The target is ketopantoate hydroxymethyltransferase from Paenibacillus, possibly a single domain of it: MDQEILNDLALHLNSRITKVVLNGVYEITDFIVKEVTASTVVLNFLIPADDVSLVTLIEVKGDNLRISSKPVNVPITSDNLMLETFDITEVTN

The starting binder is a 123-residue nanobody: EVQLVESGGGLVQPGGSLRLSCAASGFTISNYAMSWVRQAPGKGLEWIGTIFTSGWINYNPSLKSLVTISRDNSKNTLYLQMNSLRAEDTATYYCAAGPGGHLIALVGEGAYWGQGTTVTVSS

Predicted complex (target, then binder):
Amino acid sequence: MDQEILNDLALHLNSRITKVVLNGVYEITDFIVKEVTASTVVLNFLIPADDVSLVTLIEVKGDNLRISSKPVNVPITSDNLMLETFDITEVTN
Amino acid sequence: EVQLVESGGGLVQPGGSLRLSCAASGFTISNYAMSWVRQAPGKGLEWIGTIFTSGWINYNPSLKSLVTISRDNSKNTLYLQMNSLRAEDTATYYCAAGPGGHLIALVGEGAYWGQGTTVTVSS
Repeated sequence: MDQEILNDLALHLNSRITKVVLNGVYEITDFIVKEVTASTVVLNFLIPADDVSLVTLIEVKGDNLRISSKPVNVPITSDNLMLETFDITEVTN
Repeated sequence: EVQLVESGGGLVQPGGSLRLSCAASGFTISNYAMSWVRQAPGKGLEWIGTIFTSGWINYNPSLKSLVTISRDNSKNTLYLQMNSLRAEDTATYYCAAGPGGHLIALVGEGAYWGQGTTVTVSS
């Protein structure tokens, strides 16, 4: 699969992402970084300790679309700067 | 025993260049995603870039033309080269190590980070 098409798929995925949702309720829409490099979607965002004290679920969502859902168990005692990536790759031998 | 120690900060003139170092001990940096992050006085945290275990590097697009991340695995050291420095680049610069994977903390719970090194760009 050509790198150009892998990049197009990553661009499409990035276009569908609108927010990160913590614990099903707390929404982060102000990404520090939300972009595609090569065939990887990169999300950089801040979890503010003033608003969240324990994260048990991190979801990446679009409009009426769940893209990923990760159960976690992370106490938030200070602001957490997070990096999440989605790699579009071809598996070959 | 895991430690990250940043160095190389100081006073630099606008337009100048500076290379920061991050010496790691207690782990092998090539096995971790390694990042640079900065915080200007009174401002929030800003991600600069990450070098992944594969050697692939992703930069904050607003800083991509000004910075270069590299690592020297034989010295277990991460580097940040900064060029064409401006007053707005005045900040404390941190390096951070996250476990591998697609969701990592750069700063905060589950991240290892150093004490930082301060860069002042004085006009």

The site is mostly β-strand. Target residues N80 to T85 offer backbone hydrogen-bonding groups and the hydrophobic side chains of L81, M82 and L83. The site also takes in the target's V33, T37, T40 and V42, the charged K70 and D87, and loop residues V74 and P75.

All structures and binding effects here are computed, and none is measured. Numbering runs sequentially along each chain and follows no antibody scheme. The starting nanobody, our first working design, has no reliable modelled position on the target.

## Design 1: W56K

The W56K variant shows better predicted binding. The nanobody now takes up a defined position, with K56 in CDR2 forming a salt bridge to target D87 and hydrogen bonds to target T40 and the A38 backbone. A flexible, positively charged side chain probably suits this polar, acidic spot better than an indole does. W56K is carried forward.

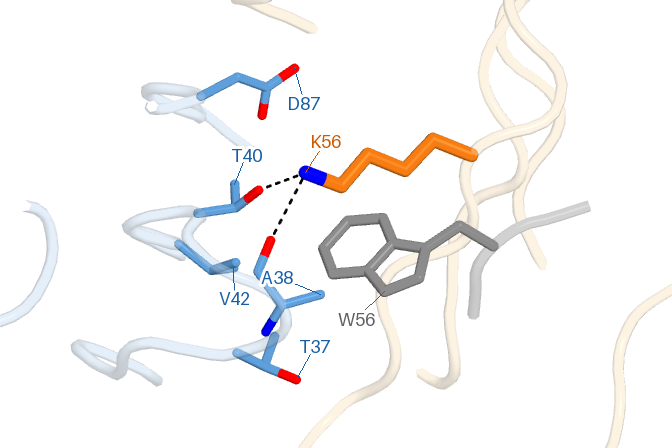
W56K near target T40 and D87, with the old side chain gray, the new one orange and target residues blue. Only one of the repeated predictions is pictured each time, with dashes for its possible hydrogen bonds; only those that persist from model to model count as bonds in the text.

## Design 2: F52Y

The F52Y variant is predicted to bind the target worse. Either ring at this CDR2 position only grazes target L83 and T85, so the contacts do not explain the loss. The added hydroxyl may be giving up water without finding a partner. F52 stays.

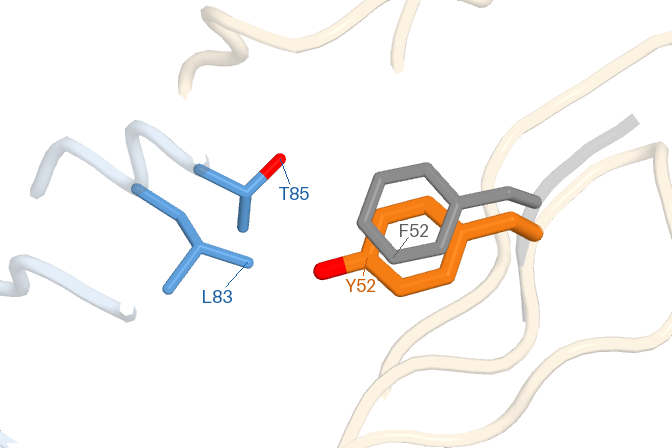
F52Y beside target L83 and T85.

## Design 3: I104N

The modelled interface after I104N is much less stable. In CDR3, I104 hydrogen-bonds to target L83, backbone to backbone, and also packs against it. With asparagine, the nanobody cannot be placed reliably. Asparagine could make the same backbone bond, so the likelier trouble is a polar amide facing a leucine. I104 is retained.

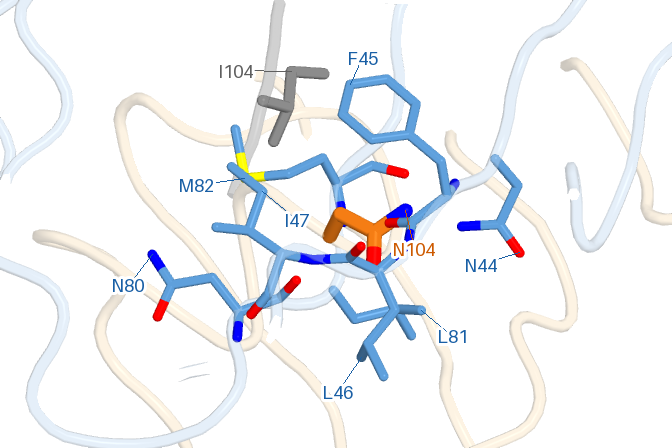
I104N laid onto the earlier design's pose, near target N44, L81 and M82.

## Design 4: N58L

Basically, N58L pushes predicted binding upward. N58 in CDR2 rests against target V42, whereas leucine brushes target T37, T40, V42 and T85. None of these contacts is close, but valine and threonines present methyl groups, which plausibly favor a nonpolar neighbor. The working design becomes W56K/N58L.

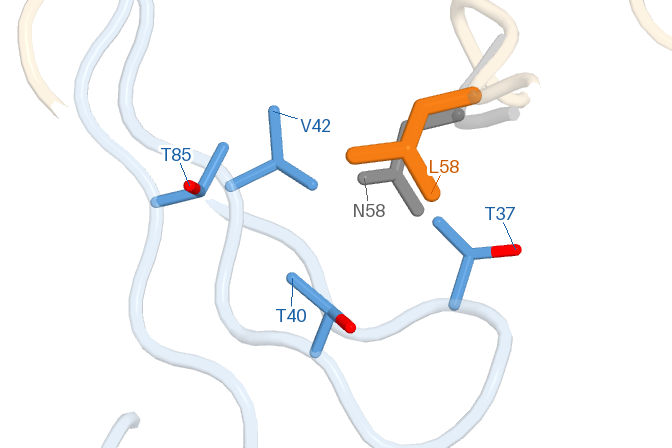
N58L among target T37, T40, V42 and T85.

## Design 5: I104P

The I104P variant shows far poorer predicted binding. The backbone bond and packing with target L83 give way to a complex with no dependable arrangement. Proline is nonpolar, but it lacks an amide hydrogen and restricts the backbone, so it probably cannot pair with the target strand. The mutation is dropped.

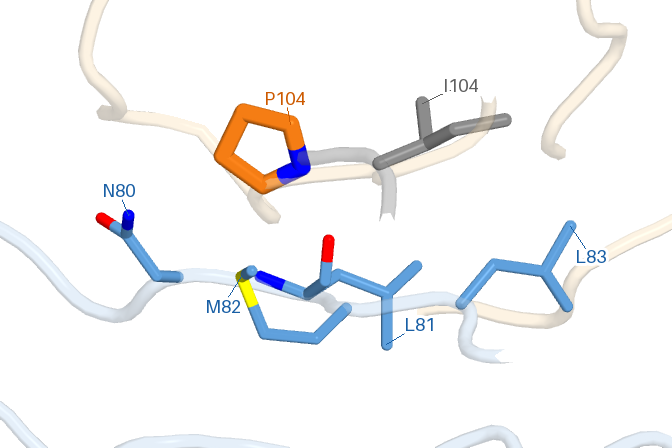
I104P laid onto the earlier design's pose, beside target N80 to L83.

## Design 6: H102Q

The H102Q variant is expected to bind the target about equally well. Glutamine preserves this CDR3 position's backbone bond with target T85 and trades a second hydrogen bond to T85 for one to target K70. That looks like an even exchange, and the working design keeps H102.

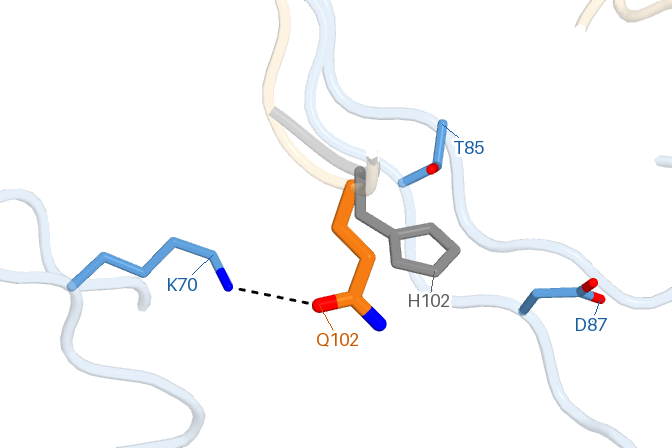
H102Q with target K70, T85 and D87.

## Design 7: L103H/L106G

The interface after L103H/L106G is predicted to be less stable. In CDR3, L103 lies against target K70, M82 and E84, while histidine instead hydrogen-bonds to the target T85 backbone. L106 pairs with the backbone of target L81 and nestles against L81 and L83, where glycine makes only glancing contact.

Binder H102 also loses its bonds to target T85, and binder I104 its backbone bond to target L83. The leucines may help hold CDR3 along the strand, though the two effects cannot be separated. Both leucines stay.

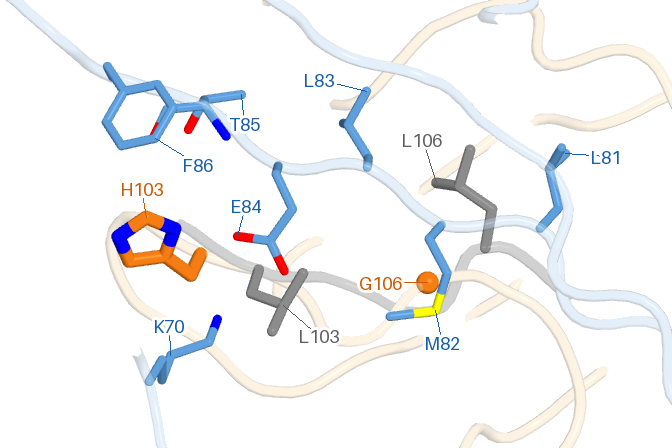
L103H/L106G with target K70 and L81 to F86.

## Design 8: L106D

L106D pushes predicted binding sharply downward. Aspartate hydrogen-bonds to target N80 but gives up the backbone bond to target L81 and the packing against L81 and L83. The nanobody shifts, breaking the bonds from its H102 to target T85 and parting its L103 from target K70. A charge is probably costly to bury on this hydrophobic patch, and L106 is kept.

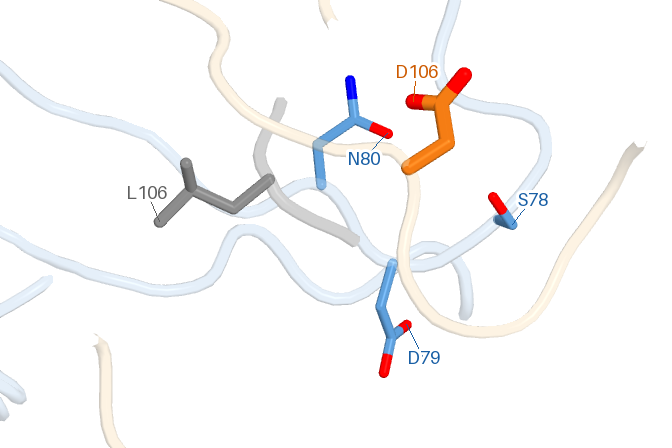
L106D near target S78, D79 and N80, with the old binder laid onto the new pose.

## Design 9: I104W

The I104W variant shows better computed binding. Tryptophan makes the same backbone bond and packs against the same target residue, L83, so no new partner accounts for the gain. Its broad ring may simply cover the leucine more fully. The working design is now W56K/N58L/I104W.

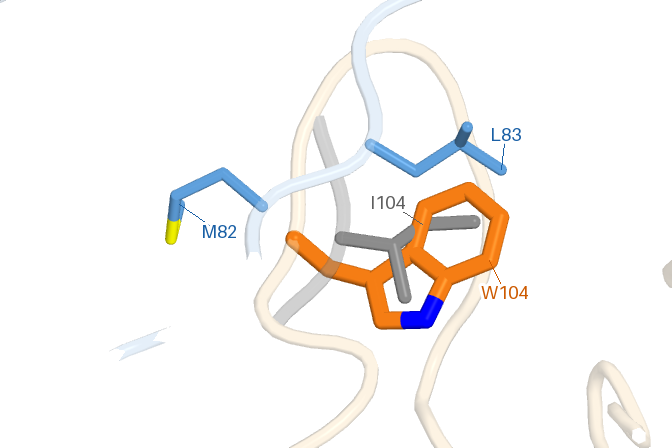
I104W beside target M82 and L83.

## Design 10: L58V/G108L

The L58V/G108L variant is predicted to bind far worse. Binder V58 sits against target T37 and V42, which leucine only brushed. In CDR3, G108 lightly touches target D79 and N80, whereas L108 finds no lasting contact. The loop may need glycine's small size or backbone freedom, but neither mutation is tested alone. Neither is kept.

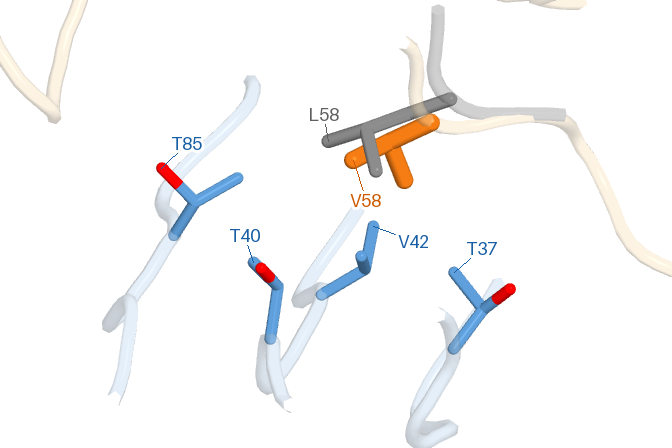
L58V among target T37, T40, V42 and T85.

## Design 11: A105D

The modelled interface after A105D is much less stable. A105 in CDR3 skims target N80, L81 and M82. Aspartate presses against M82, and farther along the loop binder E109 loses its packing with target V74. The closer contact probably costs more than it returns, since methionine cannot compensate a carboxylate for lost water. A105 remains.

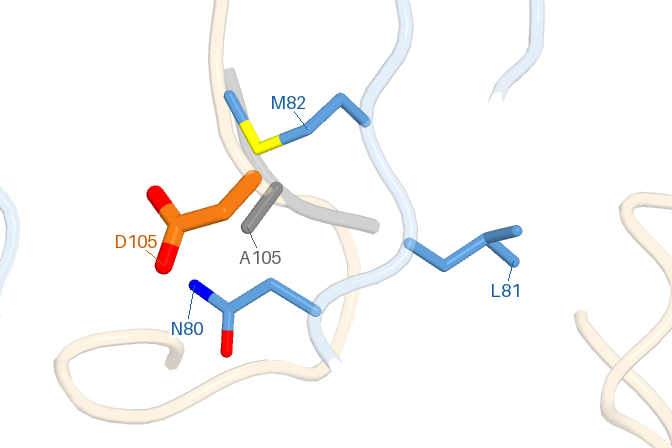
A105D beside target N80, L81 and M82.

## Design 12: K56T/W104I

Taken together, K56T/W104I pushes predicted binding downward. Threonine has no steady partner, so the salt bridge to target D87 and the hydrogen bond to target T40 disappear. I104 keeps the backbone bond with target L83 but here loses the packing. Elsewhere, binder L58 gains packing with target T37, while binder L103 loses it with target I58.

Design 9 suggests that returning to isoleucine contributes to the loss, but the share due to K56T is unknown. The working design is unchanged.

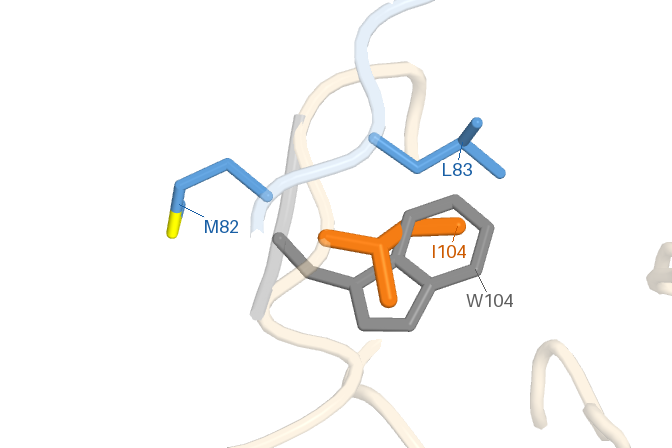
W104I beside target M82 and L83.

## Design 13: H102M/L106Y

The H102M/L106Y variant shows far poorer predicted binding. Binder H102 and L106 tie CDR3 to the backbones of target T85 and L81, respectively. With both replaced, no trustworthy complex emerges, so there are no new contacts to show which mutation matters more. Both are discarded.

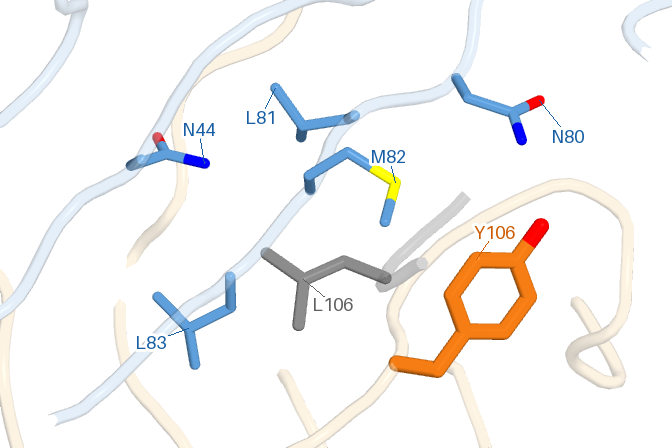
L106Y laid onto the earlier design's pose, near target N44, L81 and L83.

## Design 14: H102Y/L106V

The H102Y/L106V variant is expected to bind far worse. The same two anchors on target T85 and L81 are changed, and again the nanobody has no settled position. Valine may be too short to cover target L81 and L83, or tyrosine may fit poorly near target T85. This pair cannot distinguish the two, and it is set aside.

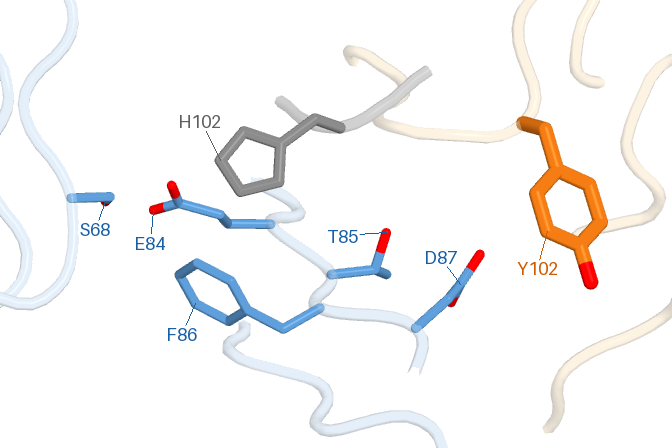
H102Y laid onto the earlier design's pose, near target S68 and E84 to D87.

## Design 15: V107I

The interface after V107I is predicted to be much less stable. V107 in CDR3 makes a backbone hydrogen bond with target L81, while the isoleucine variant has no convincing docked arrangement. That is a large effect for one added carbon, and the contacts do not explain it. V107I is not kept.

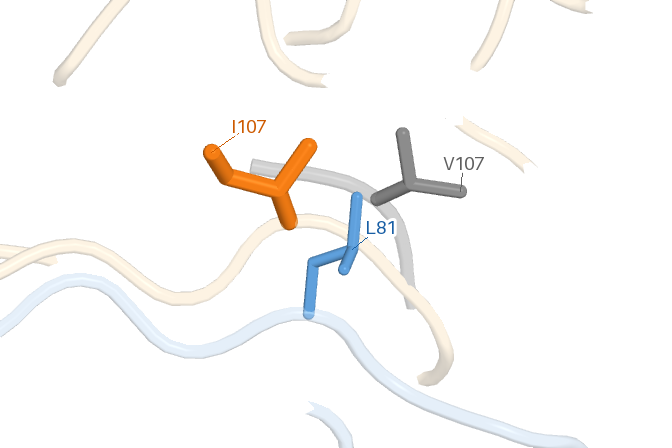
V107I beside target L81.

## Design 16: V107W/E109S

Basically, V107W/E109S pushes predicted binding strongly upward. W107 retains the backbone bond with target L81. Also in CDR3, E109 packs against target V74 and P75 and hydrogen-bonds to target T77. Serine exchanges these contacts for a hydrogen bond to the P75 backbone, while its own backbone still bonds to target N80. Binder L103 loses its packing with target M82.

The contacts alone do not account for so large a gain. Removing a charge beside the target loop may help, as may the larger nonpolar surface of tryptophan, but the credit belongs to the pair. Both join the working design.

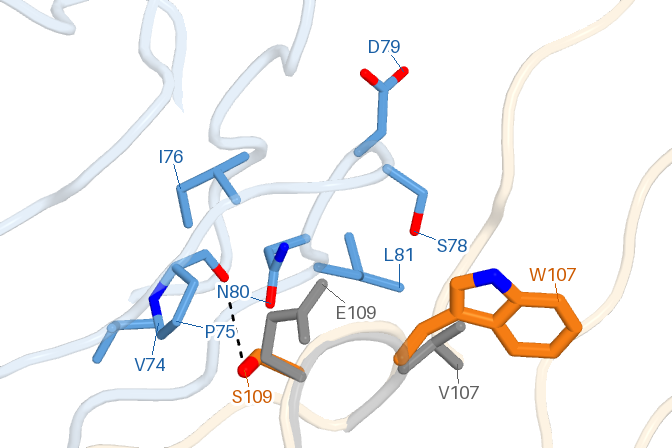
V107W/E109S with target V74, P75, N80 and L81.

## Design 17: G101Y

The G101Y variant shows far poorer computed binding. G101 in CDR3 just reaches target T85, whereas tyrosine makes no persistent contact. Binder L45 and L103 gain packing with target L81 and M82, respectively, but binder H102 loses a hydrogen bond to target T85. Glycine may permit a backbone shape that positions its neighbor, and it stays.

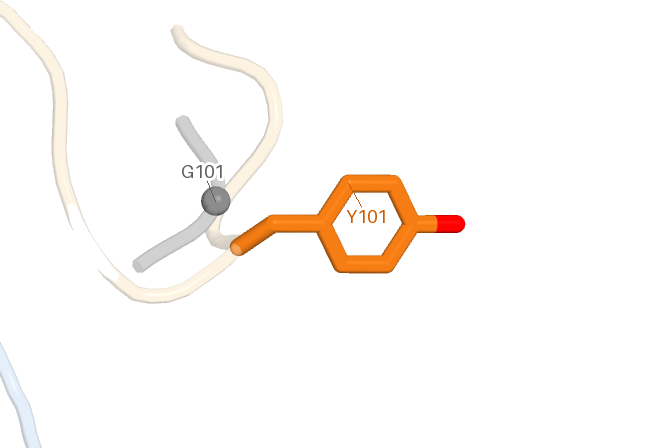
G101Y, with no target residue close enough to be drawn.

## Design 18: H102Y

The H102Y variant is predicted to bind far worse. Histidine makes both a backbone bond and a second hydrogen bond with target T85, while tyrosine merely grazes it. Since glutamine was tolerated, the likely problem is a larger, rigid ring disturbing the backbone pairing. H102Y could therefore explain design 14 by itself, although the surrounding sequence differs. H102 is retained.

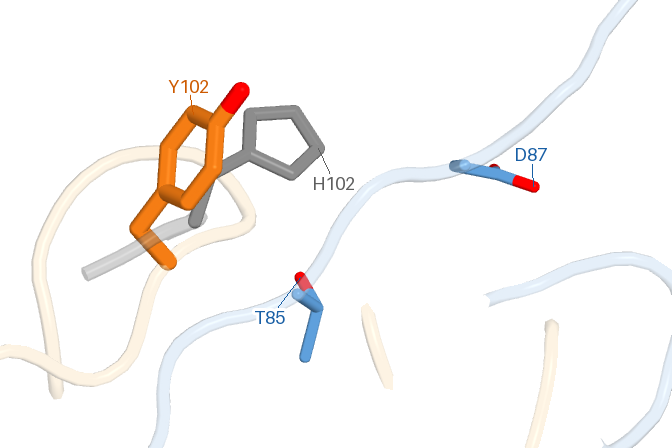
H102Y beside target T85 and D87.

## What the target wants

The best design of the series is design 16, W56K/N58L/I104W/V107W/E109S, with a confidently modelled interface and far better predicted binding than the start: EVQLVESGGGLVQPGGSLRLSCAASGFTISNYAMSWVRQAPGKGLEWIGTIFTSGKILYNPSLKSLVTISRDNSKNTLYLQMNSLRAEDTATYYCAAGPGGHLWALWGSGAYWGQGTTVTVSS

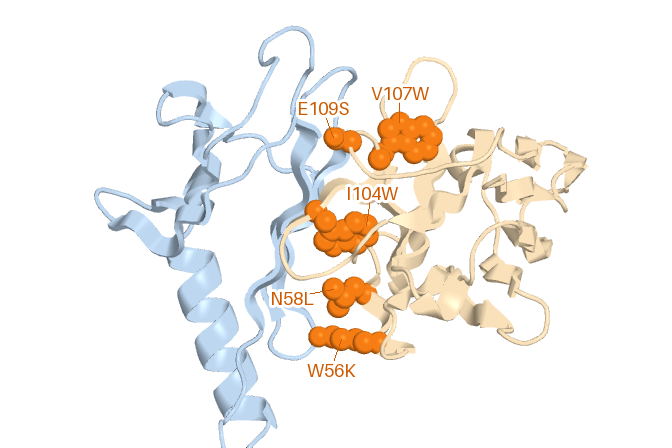
The final complex, with the target pale blue, the binder pale orange and side chains that differ from the start as orange spheres.

The predictions favor a CDR3 that runs along the target strand, backbone to backbone. Binder H102 pairs with target T85, W104 with target L83, and both L106 and W107 with target L81. Nonpolar side chains accompany this pairing: tryptophan at 104 over target L83, leucine at 106 over target L81 and L83, alanine at 105 against target M82, and leucine at 103 against target I58, K70 and E84. Position 102 accepts histidine or glutamine, and W107 and S109 are favored as a pair.

In CDR2, the predictions favor lysine at 56, reaching target D87 and T40, along with leucine at 58 and phenylalanine over tyrosine at 52. The framework adds packing that no mutation tested: binder V37 on target L81, binder W47 on target V33, V42, N44 and L83, and binder P61 on target V33 and E35.

The predictions disfavor aspartate at binder positions 105 or 106, asparagine or proline at 104, tyrosine at 101 or 102, and isoleucine at 107. On weaker evidence, G108 is best left alone. Above all, they favor side chains that cover the target's hydrophobic strand while leaving the backbone pairing intact.